# Fitting a helical minibinder to a YabP/YqfC sporulation protein

The binder in this study covers a surface of strands and loops, set with tyrosines and flanked by charged side chains. That surface belongs to our target, a YabP/YqfC family sporulation protein from Bacillota, or possibly one domain of it. The binder is a helical protein of 93 residues.

Target sequence: MAFSKELEEKLGQVVGEVTCRIEWLPNLGVIVEGGKGLYYYSPECVKVRAKGGMVVVEGEGLYVYETRTDEVVLRGRAASVRWE

Starting binder: GPEEEAYREAERIFDENAPELLALAEEYGISKEQAKNDFIIGAFMYDHLPREEYLEMQEEFLEEAEEEGDEEEANIVRFRIDIANKAYDILDQ

Folding the sequences together gives this model.
Amino acid sequence: MAFSKELEEKLGQVVGEVTCRIEWLPNLGVIVEGGKGLYYYSPECVKVRAKGGMVVVEGEGLYVYETRTDEVVLRGRAASVRWE
Amino acid sequence: GPEEEAYREAERIFDENAPELLALAEEYGISKEQAKNDFIIGAFMYDHLPREEYLEMQEEFLEEAEEEGDEEEANIVRFRIDIANKAYDILDQ
Repeated sequence: MAFSKELEEKLGQVVGEVTCRIEWLPNLGVIVEGGKGLYYYSPECVKVRAKGGMVVVEGEGLYVYETRTDEVVLRGRAASVRWE
Repeated sequence: GPEEEAYREAERIFDENAPELLALAEEYGISKEQAKNDFIIGAFMYDHLPREEYLEMQEEFLEEAEEEGDEEEANIVRFRIDIANKAYDILDQ
């Protein structure tokens, strides 16, 4: 928690505004805070739109567990998470 | 698993409505594969967001594409708006 706050402050100093936060919970899923819904979906690859880019999650058995205006929660076995 | 079954169910719904949905894709120059995936996304979003909230997100993406002068991306997003409306209409029945 304190570590996460420090990281957010340093990123804000560099870029001015953090547009999304990605939490990868191994064996459970991926949470994209600031996610603007799906751009692409398959059980092996999910792309989540965010301001300024795309969060790409690759894995197995991926599915949308929950979504809100600024949050997408994926479940499944995510093997990689990247920004494009 | 249940996630794969939900995906297959969305595929079945697409297939049941394919003539109309593929005709829409042809009007936009969108491939059959992309049209199917875009429909499946809309069908999943139906369970999570009211139509207007989902479409507002898509309008933000459209505005970004237009501001960047990316006409191909703008065309794709316009198609996604139309096919999402089709998905919501079908699922409302």

All structures and outcomes here are computed by a model, so however plausible they are, no measurement has confirmed them. Each variant adds one mutation to the best design so far, the incumbent, and is compared with it.

## 1. Glu73Trp

Problem: Binder Glu73, in helix 4, hydrogen-bonds to target Tyr39. What happens when tryptophan replaces it?

Solution: Predicted binding is greatly improved, and this variant becomes the incumbent. Tryptophan lies against target Lys36, Gly37, Tyr39 and Arg49 and hydrogen-bonds to the Lys36 backbone. Binder Glu68 and Asp70 also gain salt bridges, to Lys36 and Arg49 respectively. The broad ring probably suits a patch lined by an aromatic ring and long, basic side chains.

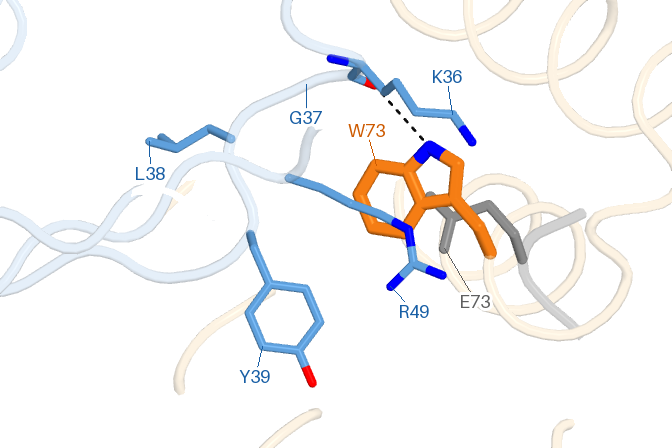
Glu73Trp near target Lys36, Tyr39 and Arg49, with the old side chain gray, the new one orange and target residues blue. Each close-up shows one of several predicted models, with close polar atoms joined by dashes; the description keeps to bonds found in a majority of the models.

## 2. Ile41Lys

Problem: Can lysine stand in for binder Ile41 in helix 2?

Solution: The variant scores far below the incumbent. Isoleucine nestles against target Leu38, Tyr40 and Tyr41, whereas with lysine the model finds no reliable placement for the binder. A charge is probably costly in this hydrophobic patch.

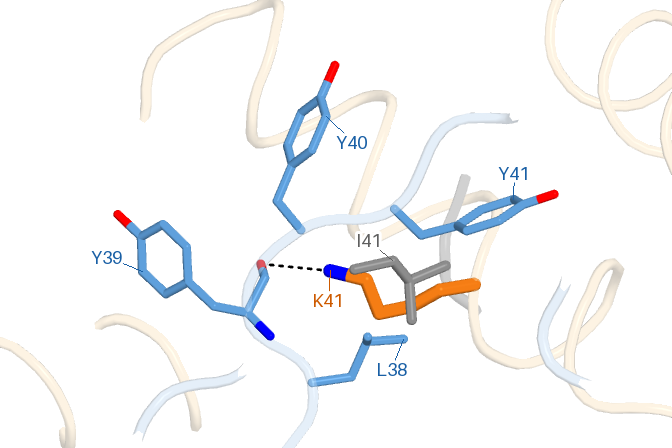
Ile41Lys with target Leu38, Tyr40 and Tyr41.

## 3. Tyr7Ser

Problem: How does serine fare in place of binder Tyr7 in helix 1?

Solution: Predicted binding is sharply reduced. Tyrosine spans target Tyr41, Ser42 and Pro43. The serine variant has no dependable pose to inspect, but so short a side chain is unlikely to cover that stretch.

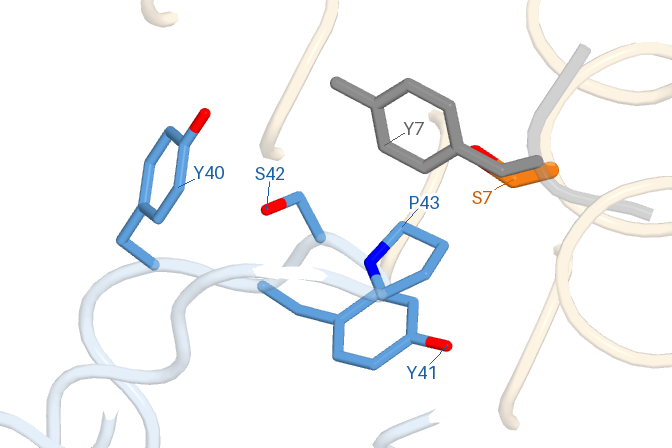
Tyr7Ser beside target Tyr41, Ser42 and Pro43.

## 4. Phe61Tyr

Problem: What does an added hydroxyl do at binder Phe61 in helix 3?

Solution: Predicted binding is essentially unchanged, so phenylalanine stays. Both rings rest on target Lys36, Gly37 and Thr69, and tyrosine adds hydrogen bonds to the backbone of Arg68 and Thr69. These may only repay the cost of taking the polar groups away from water.

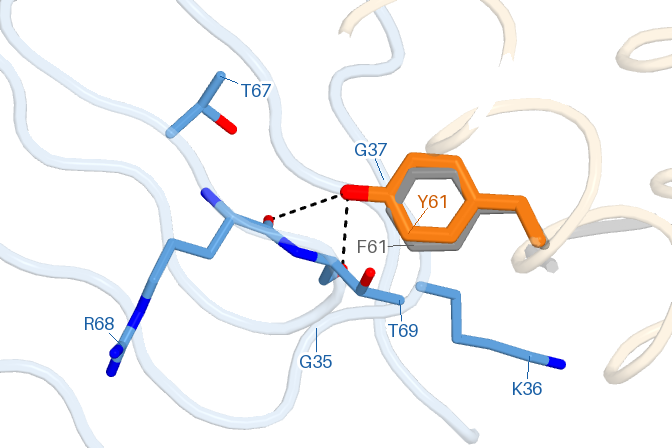
Phe61Tyr among target Lys36, Gly37, Arg68 and Thr69.

## 5. Trp73Tyr

Problem: What follows when binder Trp73 becomes a smaller aromatic, tyrosine?

Solution: This variant scores below the incumbent. Tyrosine keeps the hydrogen bond to the target Lys36 backbone and still leans on Arg49, but no longer packs against Lys36, Gly37 or Tyr39. Binder Glu64 gains a salt bridge to Lys36, apparently too little to offset the smaller footprint.

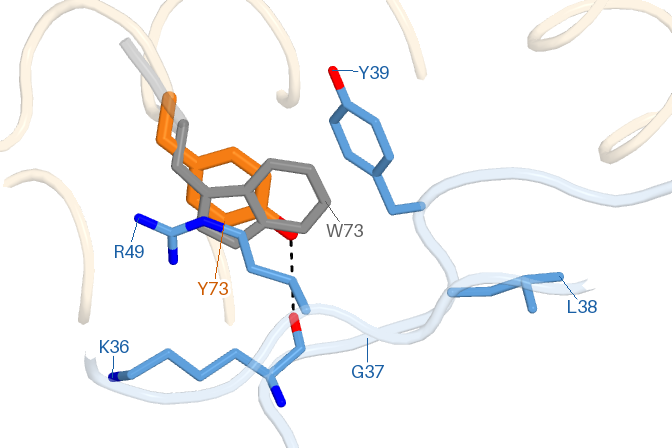
Trp73Tyr near target Lys36, Gly37, Tyr39 and Arg49.

## 6. Ile40Arg

Problem: Binder Ile40, in helix 2, only grazes target Tyr41. What does arginine do here?

Solution: Predicted binding is heavily reduced. Arginine hydrogen-bonds to the backbone of target Tyr41, and binder Asn37 gains a bond to the backbone of target Tyr39. However, binder Tyr7 and Ile41 both lose their packing on that same Tyr41. The new bonds seem to come at the expense of more valuable nonpolar contact.

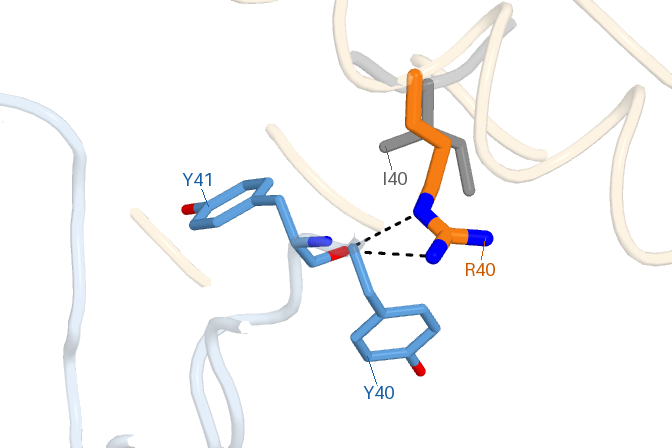
Ile40Arg beside target Tyr40 and Tyr41.

## 7. Tyr7Arg

Problem: Serine is short, so how does a long arginine compare with binder Tyr7?

Solution: The arginine variant scores well below the incumbent. It reaches target Pro43 but gives up Tyr41 and Ser42. Among other shifts, binder Glu4 leaves target Pro43 and binder Met57 leaves target Thr67. Length is evidently no substitute for the ring.

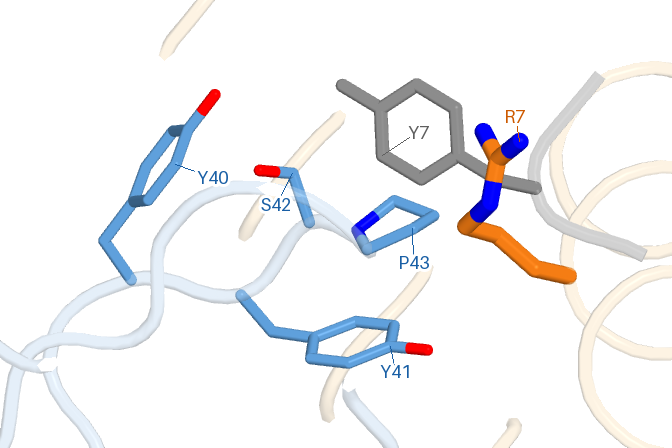
Tyr7Arg with target Tyr41, Ser42 and Pro43.

## 8. Glu64Asp

Problem: Does shortening binder Glu64, in helix 3, to aspartate matter?

Solution: Predicted binding stays about level, and glutamate is retained. Glutamate has no consistent partner on the target, and aspartate merely brushes target Thr69, while binder Glu60 stops packing there. The position appears peripheral.

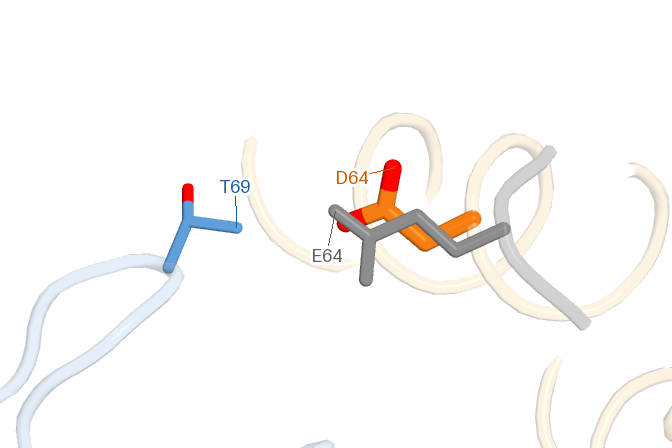
Glu64Asp near target Thr69.

## 9. Phe61Arg

Problem: What if arginine replaces binder Phe61?

Solution: Predicted binding is about the same, and the incumbent stands. Arginine keeps contact with target Gly37 and trades packing on Lys36 and Thr69 for hydrogen bonds to their backbones. Meanwhile binder Trp73 loses its own bond to target Lys36, so gains and losses may cancel.

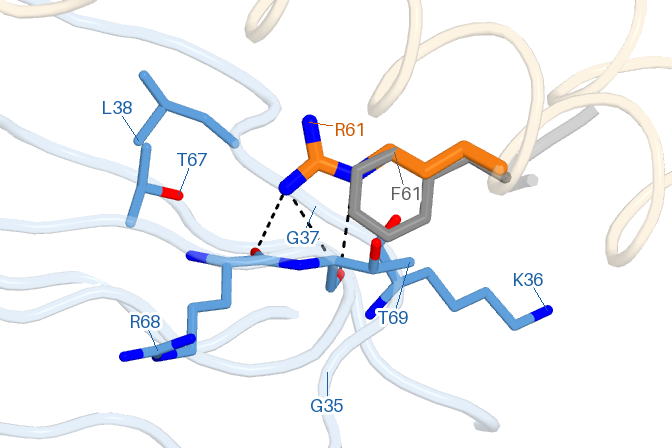
Phe61Arg among target Lys36, Gly37 and Thr69.

## 10. Phe61His

Problem: And how does histidine, a small polar ring, compare with binder Phe61?

Solution: Predicted binding is improved, and His61 joins Trp73 in the incumbent. Histidine packs against target Lys36 and Thr69 and hydrogen-bonds to the Thr69 backbone. Tyrosine and arginine also bond to that backbone, so the bond alone cannot account for the gain. A compact ring may fit more comfortably, but the contacts do not settle this.

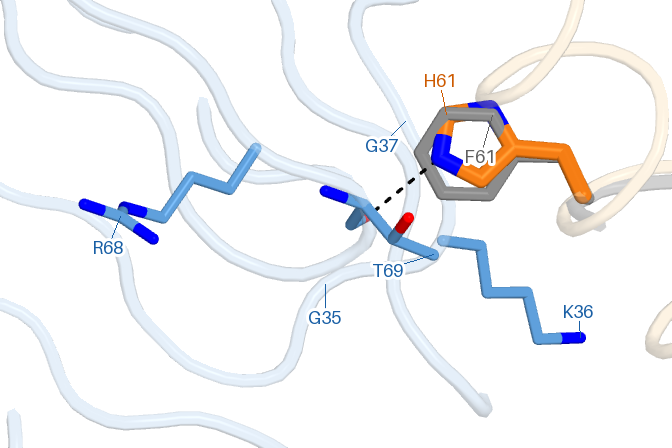
Phe61His among target Lys36, Gly37 and Thr69.

## 11. Ile41Tyr

Problem: What happens with an uncharged aromatic, tyrosine, at binder Ile41?

Solution: It scores far below the incumbent. Tyrosine holds on to target Leu38 but loses Tyr40 and Tyr41, and binder Trp73 stops packing on target Lys36. Taken with the lysine result, this suggests a site that needs both a nonpolar side chain and a compact shape.

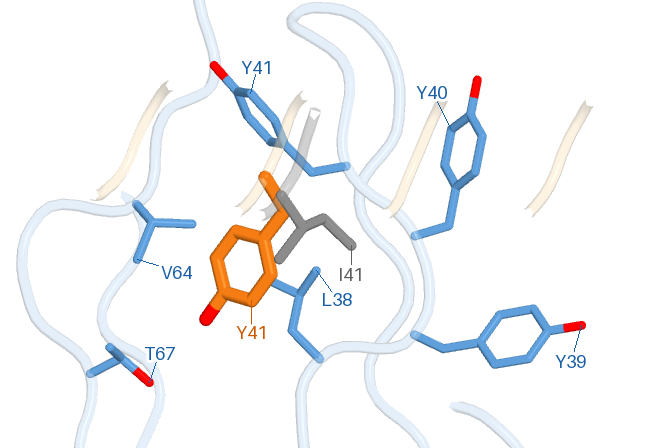
Ile41Tyr with target Leu38, Tyr40 and Tyr41.

## 12. Tyr7Met

Problem: Can flexible, nonpolar methionine do the work of binder Tyr7?

Solution: Predicted binding is reduced. Methionine covers target Ser42 and Pro43 but misses Tyr41, and a few contacts shift elsewhere. The drop is milder than with serine or arginine, perhaps because some hydrophobic cover survives.

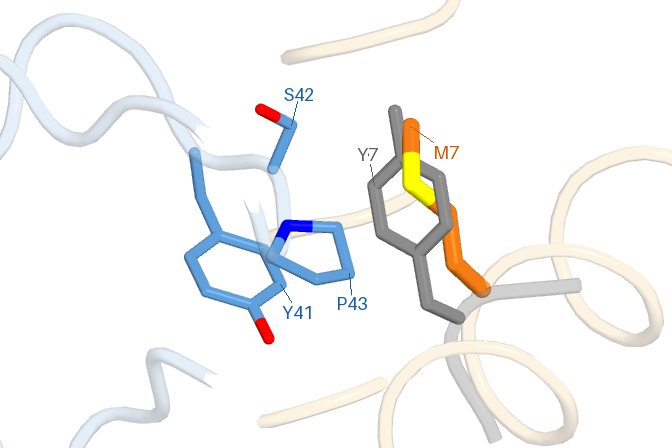
Tyr7Met beside target Tyr41, Ser42 and Pro43.

## 13. His48Phe

Problem: What comes of putting phenylalanine at binder His48 in helix 2?

Solution: Predicted binding hardly moves, and histidine stays. Histidine makes only glancing contact with target Val64, and phenylalanine finds no lasting partner, so there seems little to gain or lose.

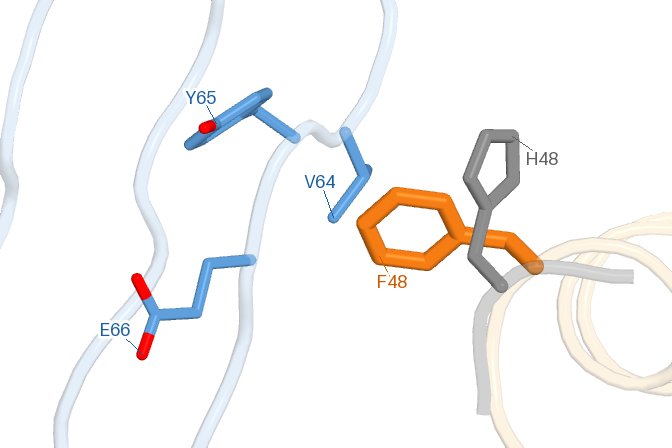
His48Phe near target Val64 and Tyr65.

## 14. Asn37Ser

Problem: How does serine, also polar but shorter, serve in place of binder Asn37 in helix 2?

Solution: Predicted binding is greatly reduced. Both side chains touch target Tyr40 and hydrogen-bond to the backbone of target Tyr41, so the local contacts do not explain the drop. Farther away, binder Glu4 loses target Pro43 and binder Arg80 loses target Tyr39, while other contacts form. The binder may be sitting slightly differently.

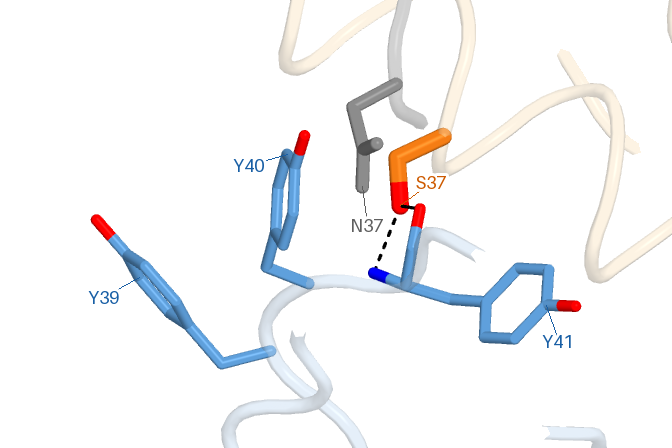
Asn37Ser against target Tyr39, Tyr40 and Tyr41.

## 15. Trp73Glu

Problem: With His61 in place, what happens when binder Trp73 reverts to glutamate?

Solution: The reversion scores far below the incumbent. Glutamate forms a salt bridge with target Arg49 but abandons Lys36, Gly37 and Tyr39, and binder Asp70 loses its bridges to Lys36 and Arg49. The order tryptophan, tyrosine, glutamate suggests that aromatic coverage matters more here than a matching charge.

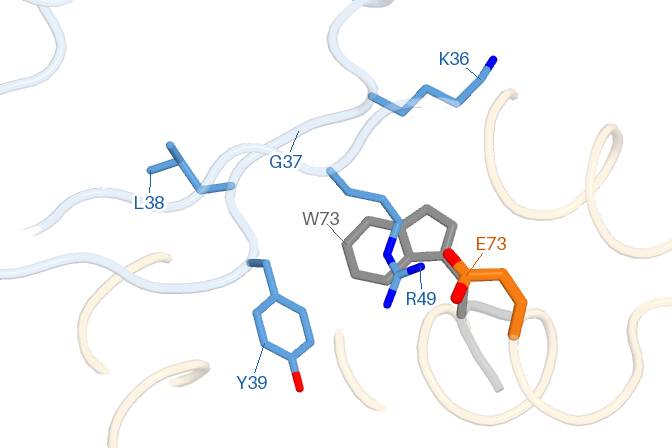
Trp73Glu near target Lys36, Tyr39 and Arg49.

## 16. Glu60Asn

Problem: What is the effect of replacing binder Glu60, in helix 3, with neutral asparagine?

Solution: Predicted binding is effectively unchanged, and Glu60 remains. Both residues hydrogen-bond to target Thr69, and asparagine also packs against it. A neutral polar group appears to serve this threonine as well as a charged one.

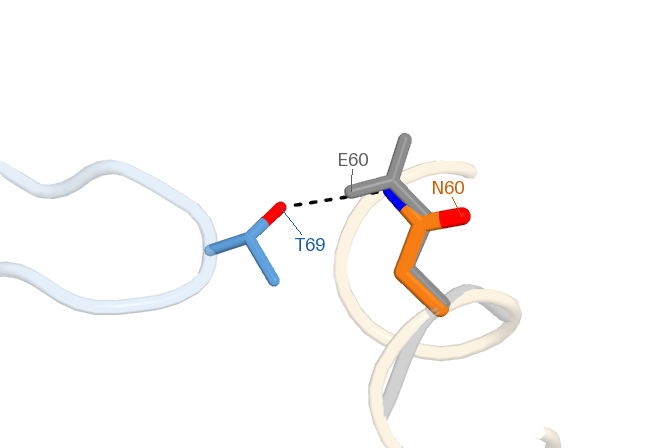
Glu60Asn beside target Thr69.

## 17. Glu3Ala

Problem: What does trimming binder Glu3, in helix 1, to alanine do?

Solution: The variant scores above the incumbent and takes its place. Glutamate rests on target Tyr63, whereas alanine tucks against target Pro43 and Gly61. Binder Glu4 gains a hydrogen bond to the Gly61 backbone, and binder Phe44 now meets target Tyr63. The small side chain probably lets the helix settle closer, and shedding a charge near the target's glutamates may help.

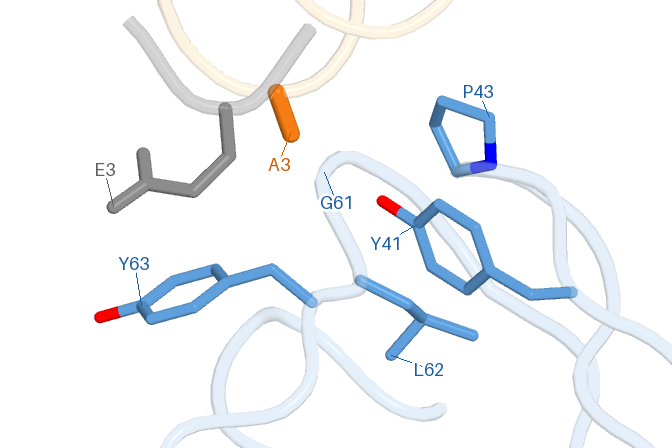
Glu3Ala near target Pro43, Gly61 and Tyr63.

## 18. Tyr7Met with Ala3 present

Problem: How does methionine fare at binder Tyr7 now that Ala3 lies a helical turn away?

Solution: Once more, predicted binding is reduced. Methionine again keeps target Ser42 and Pro43 without reaching Tyr41, and binder Glu4 loses its bond to target Gly61. The repeat supports a role for the contact between the two tyrosines.

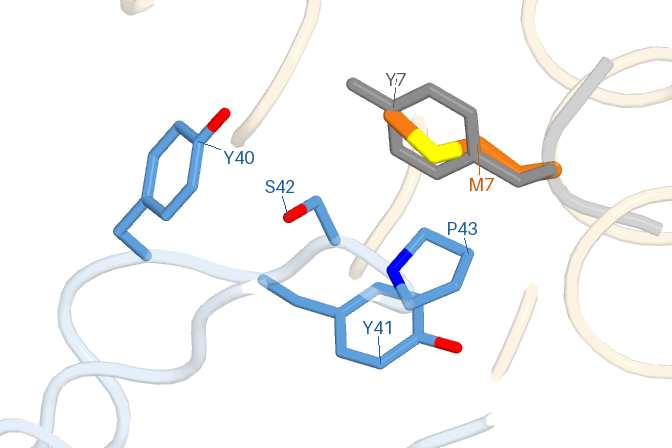
Tyr7Met with target Tyr41, Ser42 and Pro43.

## 19. His48Phe with Ala3 present

Problem: In this same background, what does phenylalanine do at binder His48?

Solution: This time it scores below the incumbent, so histidine is kept. Histidine has no stable target contact, while phenylalanine reaches target Tyr65. The contacts leave the decline unexplained, but they show that an extra contact need not be a benefit.

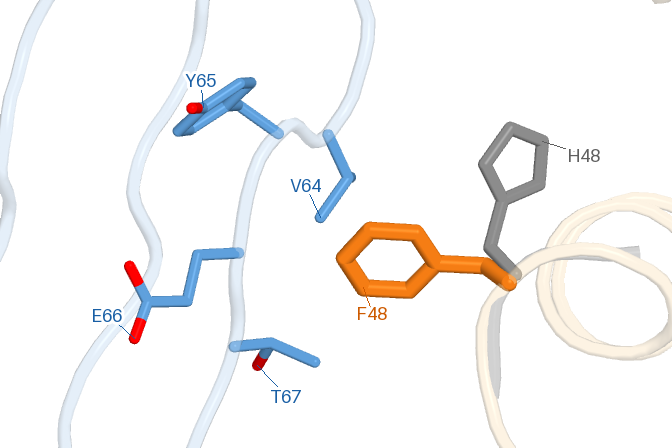
His48Phe near target Val64 and Tyr65.

## What this target wants from a binder

The best design is the variant from trial 17, carrying Glu3Ala, Phe61His and Glu73Trp. Its predicted binding is far better than that of the starting design, and the model places its interface with confidence.

Final binder: GPAEEAYREAERIFDENAPELLALAEEYGISKEQAKNDFIIGAFMYDHLPREEYLEMQEEHLEEAEEEGDEEWANIVRFRIDIANKAYDILDQ

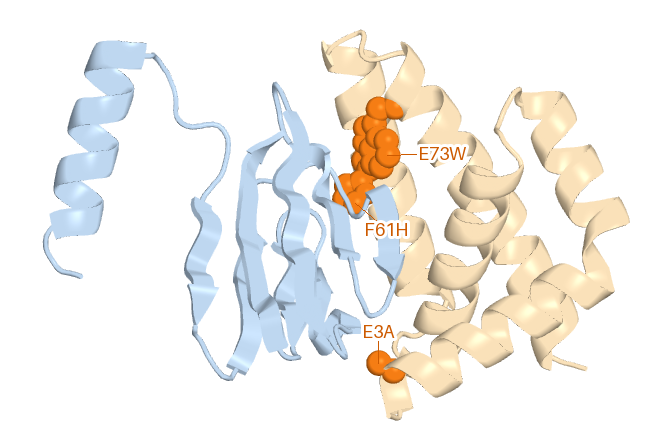
The final complex, with the target pale blue, the binder pale orange and the side chains at Ala3, His61 and Trp73 as orange spheres.

The predictions favor close cover of the target stretch from Lys36 to Pro43, with binder positions 7, 37, 41 and 73 carrying the interface. They prefer tyrosine at 7, lying across target Tyr41, Ser42 and Pro43, and compact, nonpolar isoleucine at 41, against target Leu38, Tyr40 and Tyr41. Position 37 does much better with asparagine than serine. Position 73 calls for the broad ring of tryptophan, with acidic binder residues 68 and 70 pairing with target Lys36 and Arg49 nearby.

Around this core, the model favors a small alanine at binder position 3 and histidine at 61, and it tolerates the polar swaps tried at 60 and 64. It argues against a positive charge at 7, 40 or 41, a bulky ring at 41, and smaller side chains at 7, 37 or 73, and it finds no benefit in phenylalanine at 48. Above all, the predictions discourage trading packing on the target's tyrosines for a new hydrogen bond or salt bridge.